# A minibinder against a tyrosine-bearing surface of thymidylate kinase

A tyrosine sits on a helix at the binding site of this target, thymidylate kinase from Pseudomonadota, offering both an aromatic ring and a hydroxyl group. Neighbouring helices and loops complete the surface faced by a 72-residue minibinder.

Target sequence: MKPQFIVFEGLDGSGTSTQASMLEKAYLTSGYKVMLTSEPSSGPVGNMIRQAFKGRVKFQENAQHFDHQMAYLFSADRFDHLYNDTDGVTQMMSRGFSVISTRYYFSSFAYHCTQDSDWELVQRLNKDFPDPDLVVYLRNPVDESVRRLGNRPILDSYEKADKLKIVSENYERVMSEYKGKKLILDATLDPNYIHKIVMQQLKLLYE

Starting binder: GFTVEDLKELIKLLREFYDKFKEKVKGNGDEEDIKIIKQSLKILIKIIKVMMGDVDDEELKKLVEEFEKELQ

Co-folded model of the target and the binder:
């Protein structure tokens, strides 16, 4: 079987990790070599990103400047995740492993772009990275993501809802512009049904 | 890809990260935390050098060298 690079994308709470784990299990059960991974990666740049999100370091208070900085950090992490000699995606695939990642450069377009200049930056930083063999976009209604915010002050909830709306719109744009193999699925469907559709698509890739 | 100016921007961002991290942990028994972050930054500088390849830009080379020296 030819190694595949498969990516799951979607808003937080869309089930990307669940579907990635189900697919990993299906690969292992079928006797195929597979690596499950994610972005930010477990590498040194990914660790820095996680420390920034934990609030140990605050790069910028301005949201646009923060997105700008995240575009650089995530792209650097992505470079290392793809190409490092130990367990980089391309190295693992050369060893016969399929690679399943939750999140890839699609997330940078989704999460790190508030203005048109942000889109151009993300595009420049990421244009030379390889496309996956399949990207699965789990489309989740913004209203469901917002409801998980609880009883926060209305300003904070409104600001988070505004950000999630921008992220959702950016996902729709990047997926509509993407010319590689994609599968767009309603995240509110039964997880086993989603998994079945993903498995059916990958059988076509094997043939 | 990363242009020369993108690589310079990335290095400046990493120096800012390190400076702010040092300020945040200052005076709180912070030596192990600083050690861990230094190790991560040293590896990231190696990644940046791979991204640079054979780029012949003196300002970029100086930025890399100065940050490496600071991380020692």
């Amino acid at each position: 079987m030819k190694p595949q690079f498969i990516v799951f994308e979607g808003l937080d709470g869309s089930g990307t990790s669940t579907q990635a784990s189900m697919l990993e299990k299906a690969y292992l059960t079928s006797g195929y070599k597979v690596m499950l991974t994610s972005e930010p990666s477990s590498g040194p740049v990914g660790n820095m990103i996680r420390q920034a999100f934990k609030g140990r370091v605050k790069f910028q208070e301005n949201a646009q400047h923060f997105d700008h900085q995240m575009a650089y950090l995530f792209s650097a992490d992505r470079f290392d995740h793809l190409y490092n000699d130990t367990d980089g995606v391309t190295q693992m695939m050369s060893r016969g492993f399929s690679v399943i990642s939750t999140r890839y450069y699609f997330s940078s377009f989704a999460y790190h772009c508030t203005q048109d200049s942000d889109w151009e930056l993300v595009q420049r930083l990421n244009k030379d990275f390889p496309d996956p063999d399949l990207v699965v976009y789990l489309r989740n209604p913004v209203d469901e993501s917002v409801r998980r915010l609880g009883n926060r002050p209305i300003l904070d909830s409104y600001e988070k809802a505004d950000k999630l709306k921008i992220v959702s719109e950016n996902y729709e744009r990047v997926m509509s512009e993407y010319k590689g193999k994609k599968l767009i699925l309603d995240a509110t469907l039964d997880p086993n049904y989603i998994h079945k559709i993903v498995m059916q698509q990958l059988k076509l890739l094997y043939e | 890809g990363f242009t020369v100016e993108d690589l310079k921007e990335l290095i400046k961002l990493l120096r800012e990260f390190y400076d702010k991290f040092k300020e945040k942990v200052k005076g709180n028994g912070d030596e192990e935390d600083i050690k861990i972050i230094k190790q991560s930054l040293k590896i990231l500088i190696k990644i940046i050098k791979v991204m640079m390849g054979d780029v012949d830009d003196e300002e970029l080379k100086k930025l890399v060298e100065e940050f490496e020296k600071e991380l020692q």

All structures were computed, and each change in binding reflects a model's assessment of the interface rather than a measurement. Every round was built on the running best and compared with it, and replacements always refer to the binder.

## Helix 1 beside the target's Y72

Round 1 combined E9->H + L13->R + E16->L. Binder E9 had rested on the target's tyrosine, Y72, while L13 lay against target F59, Q69 and L73, and E16 only grazed the surface. Predicted binding was weaker, and the starting design stayed. The model could not place the variant with confidence, so its contacts are unknown. A charged arginine in the largely nonpolar seat of L13 is a plausible cause, though it was not tested alone.

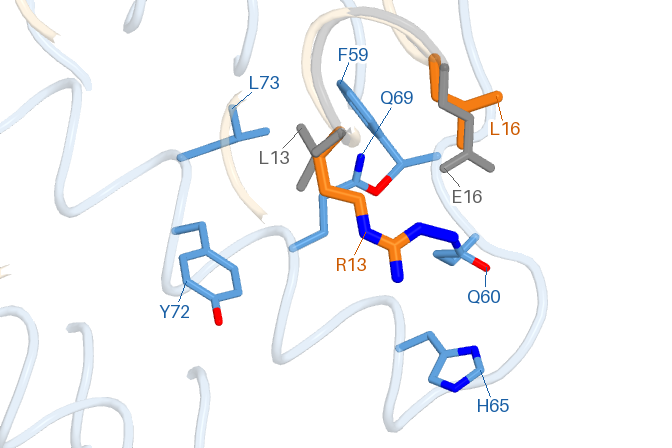
Binder L13->R + E16->L near target F59, Q69, Y72 and L73, with old side chains in gray, new ones in orange and target residues in blue. These views use one predicted model apiece and draw its polar contacts as dashes; some don't hold up in repeat predictions, and the text doesn't count them.

## Helix 2 over the target's P44

Round 2 made L44->V, shortening a leucine that had contacted target V45 and M48. The variant was expected to be a stronger binder and became the running best. The valine kept those partners and also reached target P44. Its compact, branched side chain may have let the helix settle closer to the proline.

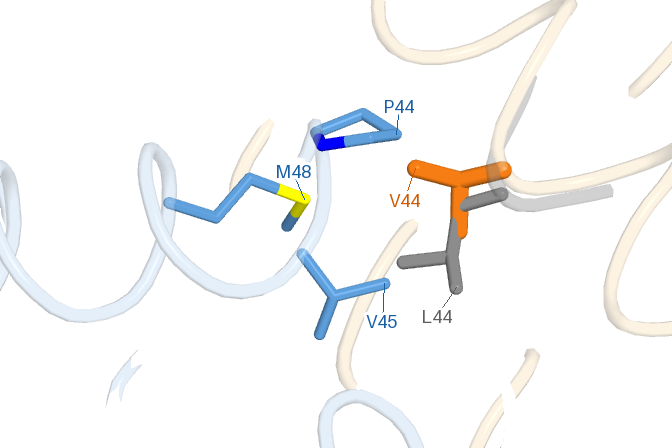
Binder L44->V with target P44, V45 and M48.

Round 3 introduced I43->R where the isoleucine had leaned on target P44. The modelled interaction got much stronger, and the arginine was carried forward. It lay on the same proline, presumably through the nonpolar stretch of its side chain, and formed no salt bridge with the target. Elsewhere, binder F2 gained contact with target Y72. These modest changes do not explain so large a gain.

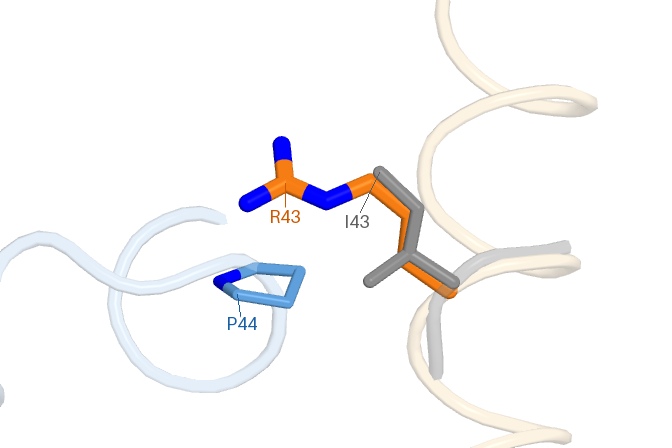
Binder I43->R beside target P44.

## The aromatic contacts and their neighbours

Round 4 brought together D6->E + F17->I + F21->L. Binder D6 had hydrogen-bonded to target Y72, packed against it and L125, and formed a salt bridge with R124. Binder F17 had covered target M48, V57 and F59, and F21 had touched V57.

This variant scored far below the running best. E6 kept the salt bridge but lost the hydrogen bond, I17 exchanged target V57 and F59 for L73, and L21 added target R56. Binder G1 lost its backbone bond to target R124, and F2 moved from target Y72 and A76 to F79 and F129. The longer acid may have displaced the N-terminus, or the smaller residue 17 may have left the target's loop poorly covered.

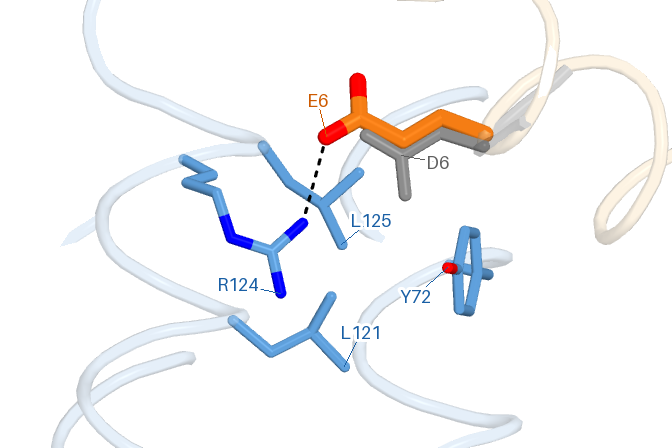
Binder D6->E among target Y72, L121, R124 and L125.

In round 5, the replacements were E9->D + L14->I + I47->L. The original residues had touched target Y72, target M48, and target P44 and D80, respectively. The model rated the result less likely to bind, and it was set aside. D9 gained a hydrogen bond to target Y72, I14 stayed on M48, and L47 traded P44 for F79. Binder F2 came off Y72. The added hydrogen bond apparently did not offset the altered packing, but no single replacement can be blamed.

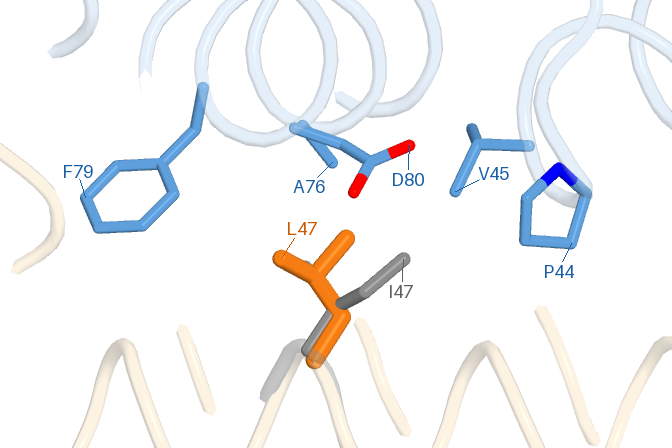
Binder I47->L near target P44, F79 and D80.

Round 6 tested F2->Y + K24->N + I47->V. Binder F2 had nestled among target Y72, S75, A76 and L125, K24 had lain along target R56, and I47 had spanned target P44 and D80. Predicted binding was much weaker. Y2 hydrogen-bonded to target S75 and kept L125, but left Y72 and A76. N24 bonded to the backbone of target R56, and V47 touched only F79. One possibility is that satisfying the new hydroxyl drew ring 2 out of its seat.

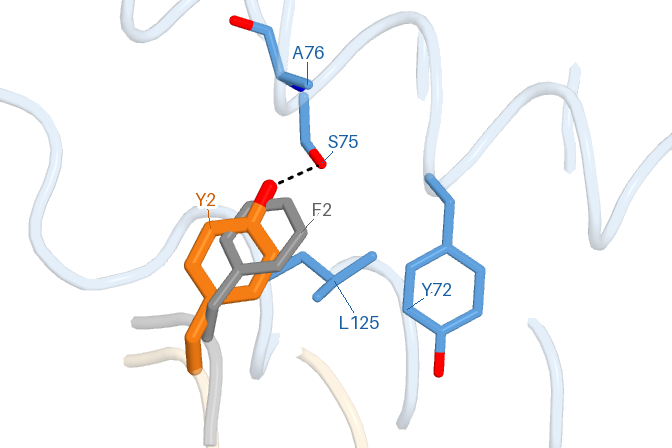
Binder F2->Y with target Y72, S75, A76 and L125.

Round 7 comprised L13->I + E16->N + F17->Y. Binder L13 had contacted target F59, Q69 and L73, E16 had brushed F59 and Q69, and F17 had lain across M48, V57 and F59. The variant scored above the running best and took its place, with all three replacements retained.

I13 gave up target F59 for Y72, N16 remained peripheral, and Y17 preserved the phenylalanine's contacts. Binder K20 lost its hydrogen bond to the backbone of target K58. Better packing around Y72, with a ring still at position 17, could account for the gain, although the credit cannot be divided.

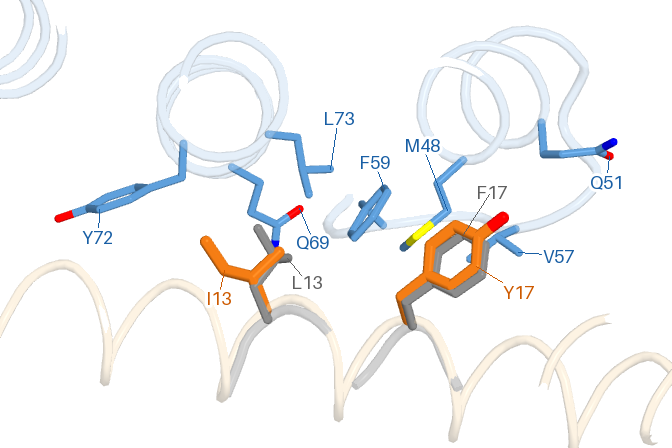
Binder L13->I + F17->Y against target M48, V57, F59, Q69, Y72 and L73.

## The edges of the interface

Round 8 made E9->T, replacing a glutamate that by then hydrogen-bonded to target H68 as well as touching Y72. Predicted binding was essentially unchanged, and E9 stayed. The threonine kept the Y72 contact without the hydrogen bond, suggesting that the bond contributed little.

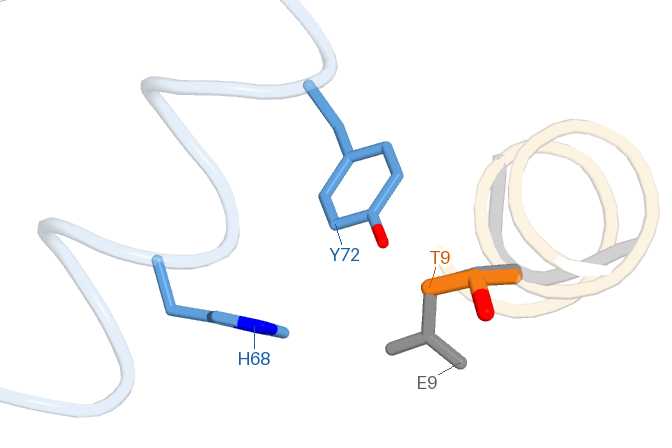
Binder E9->T beside target H68 and Y72.

In round 9, V55->E altered a binder loop residue with no consistent target contact. The variant scored level with the running best and was not adopted. The glutamate likewise found no steady partner, so its charge probably lay too far away to matter.

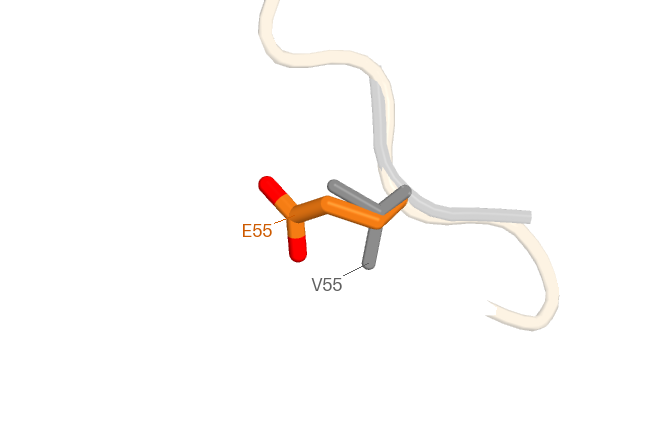
Binder V55->E, with no target residue close enough to be drawn.

Round 10 examined K24->R. The lysine had rested on target R56 and hydrogen-bonded to the backbone of target G55. The modelled interaction stayed about the same, so K24 remained. The arginine still lay on R56 and bonded to its backbone instead, bringing like charges close together. Any repulsion may have been balanced by those contacts.

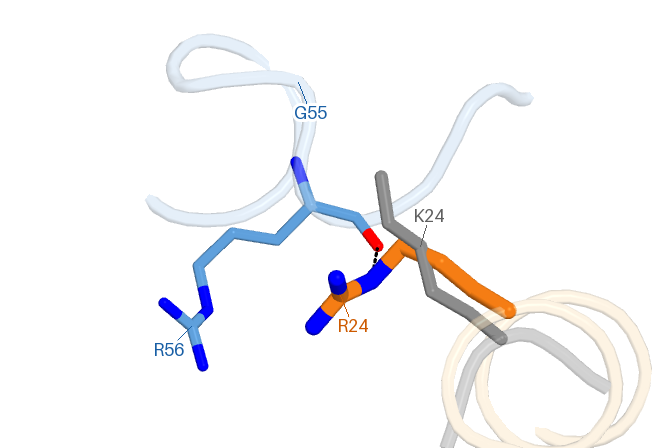
Binder K24->R at target G55 and R56.

Round 11 applied I47->V alone, trimming the side chain that contacted target P44 and D80. By the model, the variant was about as likely to bind, and I47 was kept. The valine touched target V45 and D80, while binder F2 lost target A76. This tolerance suggests that the large drop in round 6 owed more to F2->Y or K24->N, though the background had since changed.

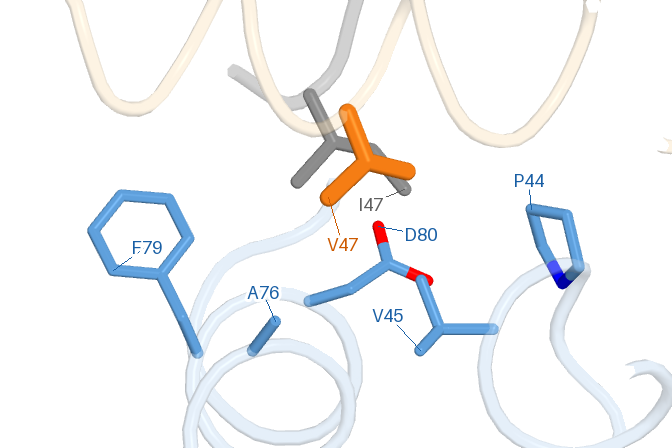
Binder I47->V near target P44, V45 and D80.

## Helix 1 along the target's Q69 to A76

Round 12 introduced I13->N where the isoleucine had packed against target Q69, Y72 and L73. The variant was expected to be a far weaker binder. Asparagine retained only Q69, and binder F2 lost target Y72 and A76, although K24 gained a bond to the backbone of target R56. A polar amide probably could not replace the hydrocarbon surface covering Y72 and L73.

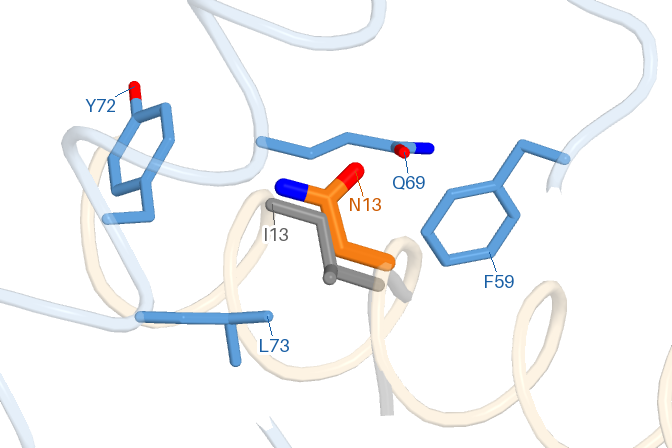
Binder I13->N facing target F59, Q69, Y72 and L73.

Round 13 made L10->T at a leucine in contact with target Y72 and A76. The modelled interaction got weaker, and L10 was retained. Threonine only skimmed Y72, which binder F2 also left, while K24 again bonded to the backbone of target R56. The shorter, more polar side chain seemed unable to fill the leucine's space.

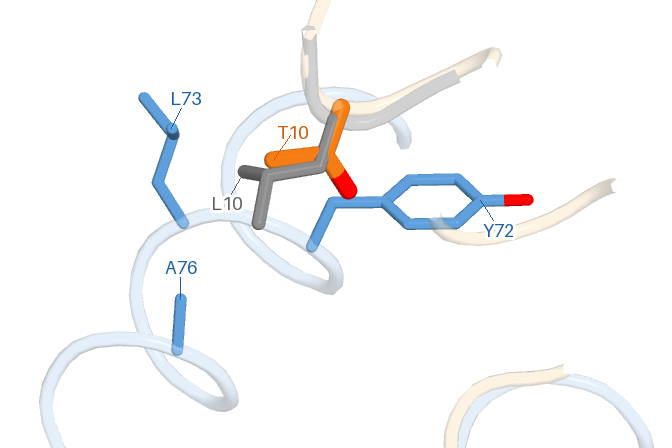
Binder L10->T near target Y72, L73 and A76.

Round 14 joined L10->R + K20->M + K24->Y. Binder L10 had packed on target Y72 and A76, K20 had lightly touched V57 and K58, and K24 had engaged G55 and R56. The model judged this variant much less likely to bind and found no reliable arrangement for the complex. Forcing a charge into the nonpolar seat at position 10 would be consistent with round 13, but the other replacements may have contributed.

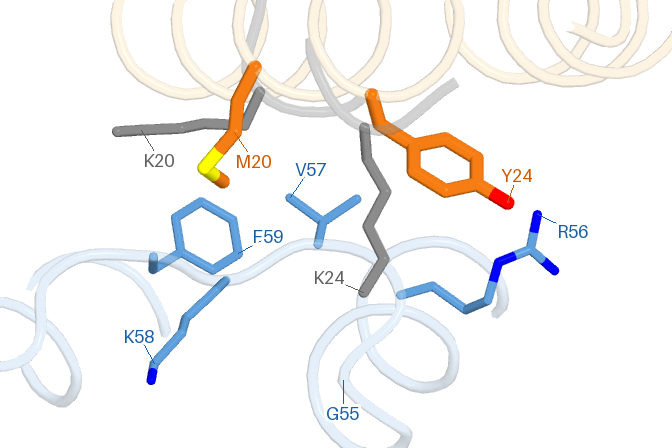
Binder K20->M + K24->Y beside the target loop from G55 to F59, with the variant overlaid on the pose of the running best.

Round 15 tested I13->S, again replacing the isoleucine that lay on target Q69, Y72 and L73. It scored far below the running best. Serine hydrogen-bonded to Q69 but lost the packing, and binder F2 once more left target Y72 and A76. As with asparagine, removing nonpolar bulk appeared to loosen the neighbouring contacts too.

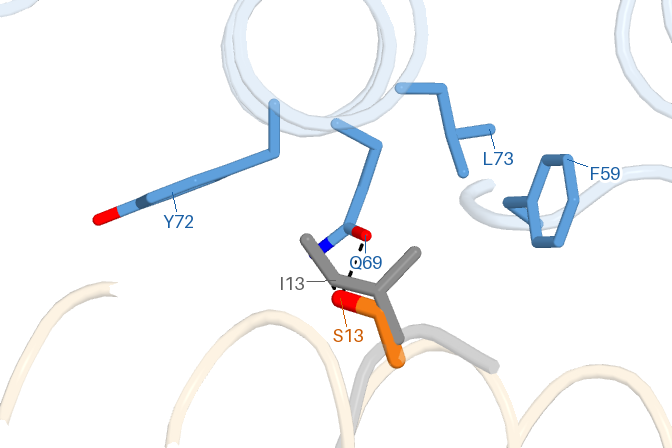
Binder I13->S with target F59, Q69, Y72 and L73.

## What the site asks of a binder

The best design overall came from round 7 and carried L13->I + E16->N + F17->Y + I43->R + L44->V. Its complex was modelled with confidence, and its predicted binding was much stronger than that of the starting design.

Final binder: GFTVEDLKELIKILRNYYDKFKEKVKGNGDEEDIKIIKQSLKRVIKIIKVMMGDVDDEELKKLVEEFEKELQ

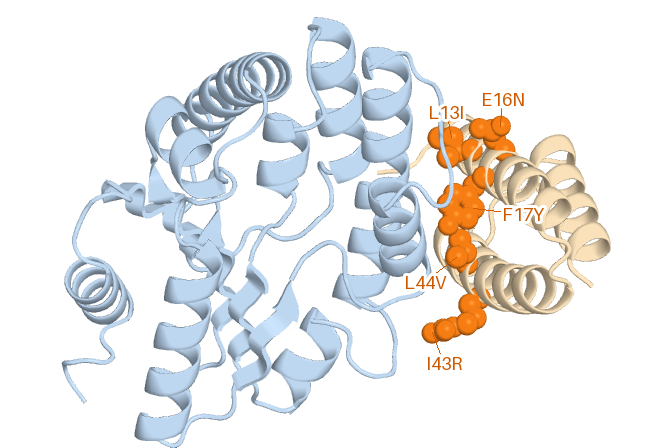
The whole final complex, with the target in pale blue, the binder in pale orange and side chains that differ from the start as orange spheres.

The predictions favored nonpolar packing around target Y72, L73 and A76. The clearest needs were leucine-sized bulk at binder position 10 and isoleucine or leucine at 13. The best designs also kept F2, the short acid D6 between target Y72 and R124, and an aromatic residue 17 over target M48, V57 and F59, although those positions were changed only in combination. Over target P44, the model preferred a compact valine at binder position 44 and arginine at 43.

Binder positions 9, 24, 47 and 55 each tolerated a replacement without predicted gain. The model argued against polar or charged residues at 10 and 13, and against giving up close packing around target Y72 in exchange for a new hydrogen bond.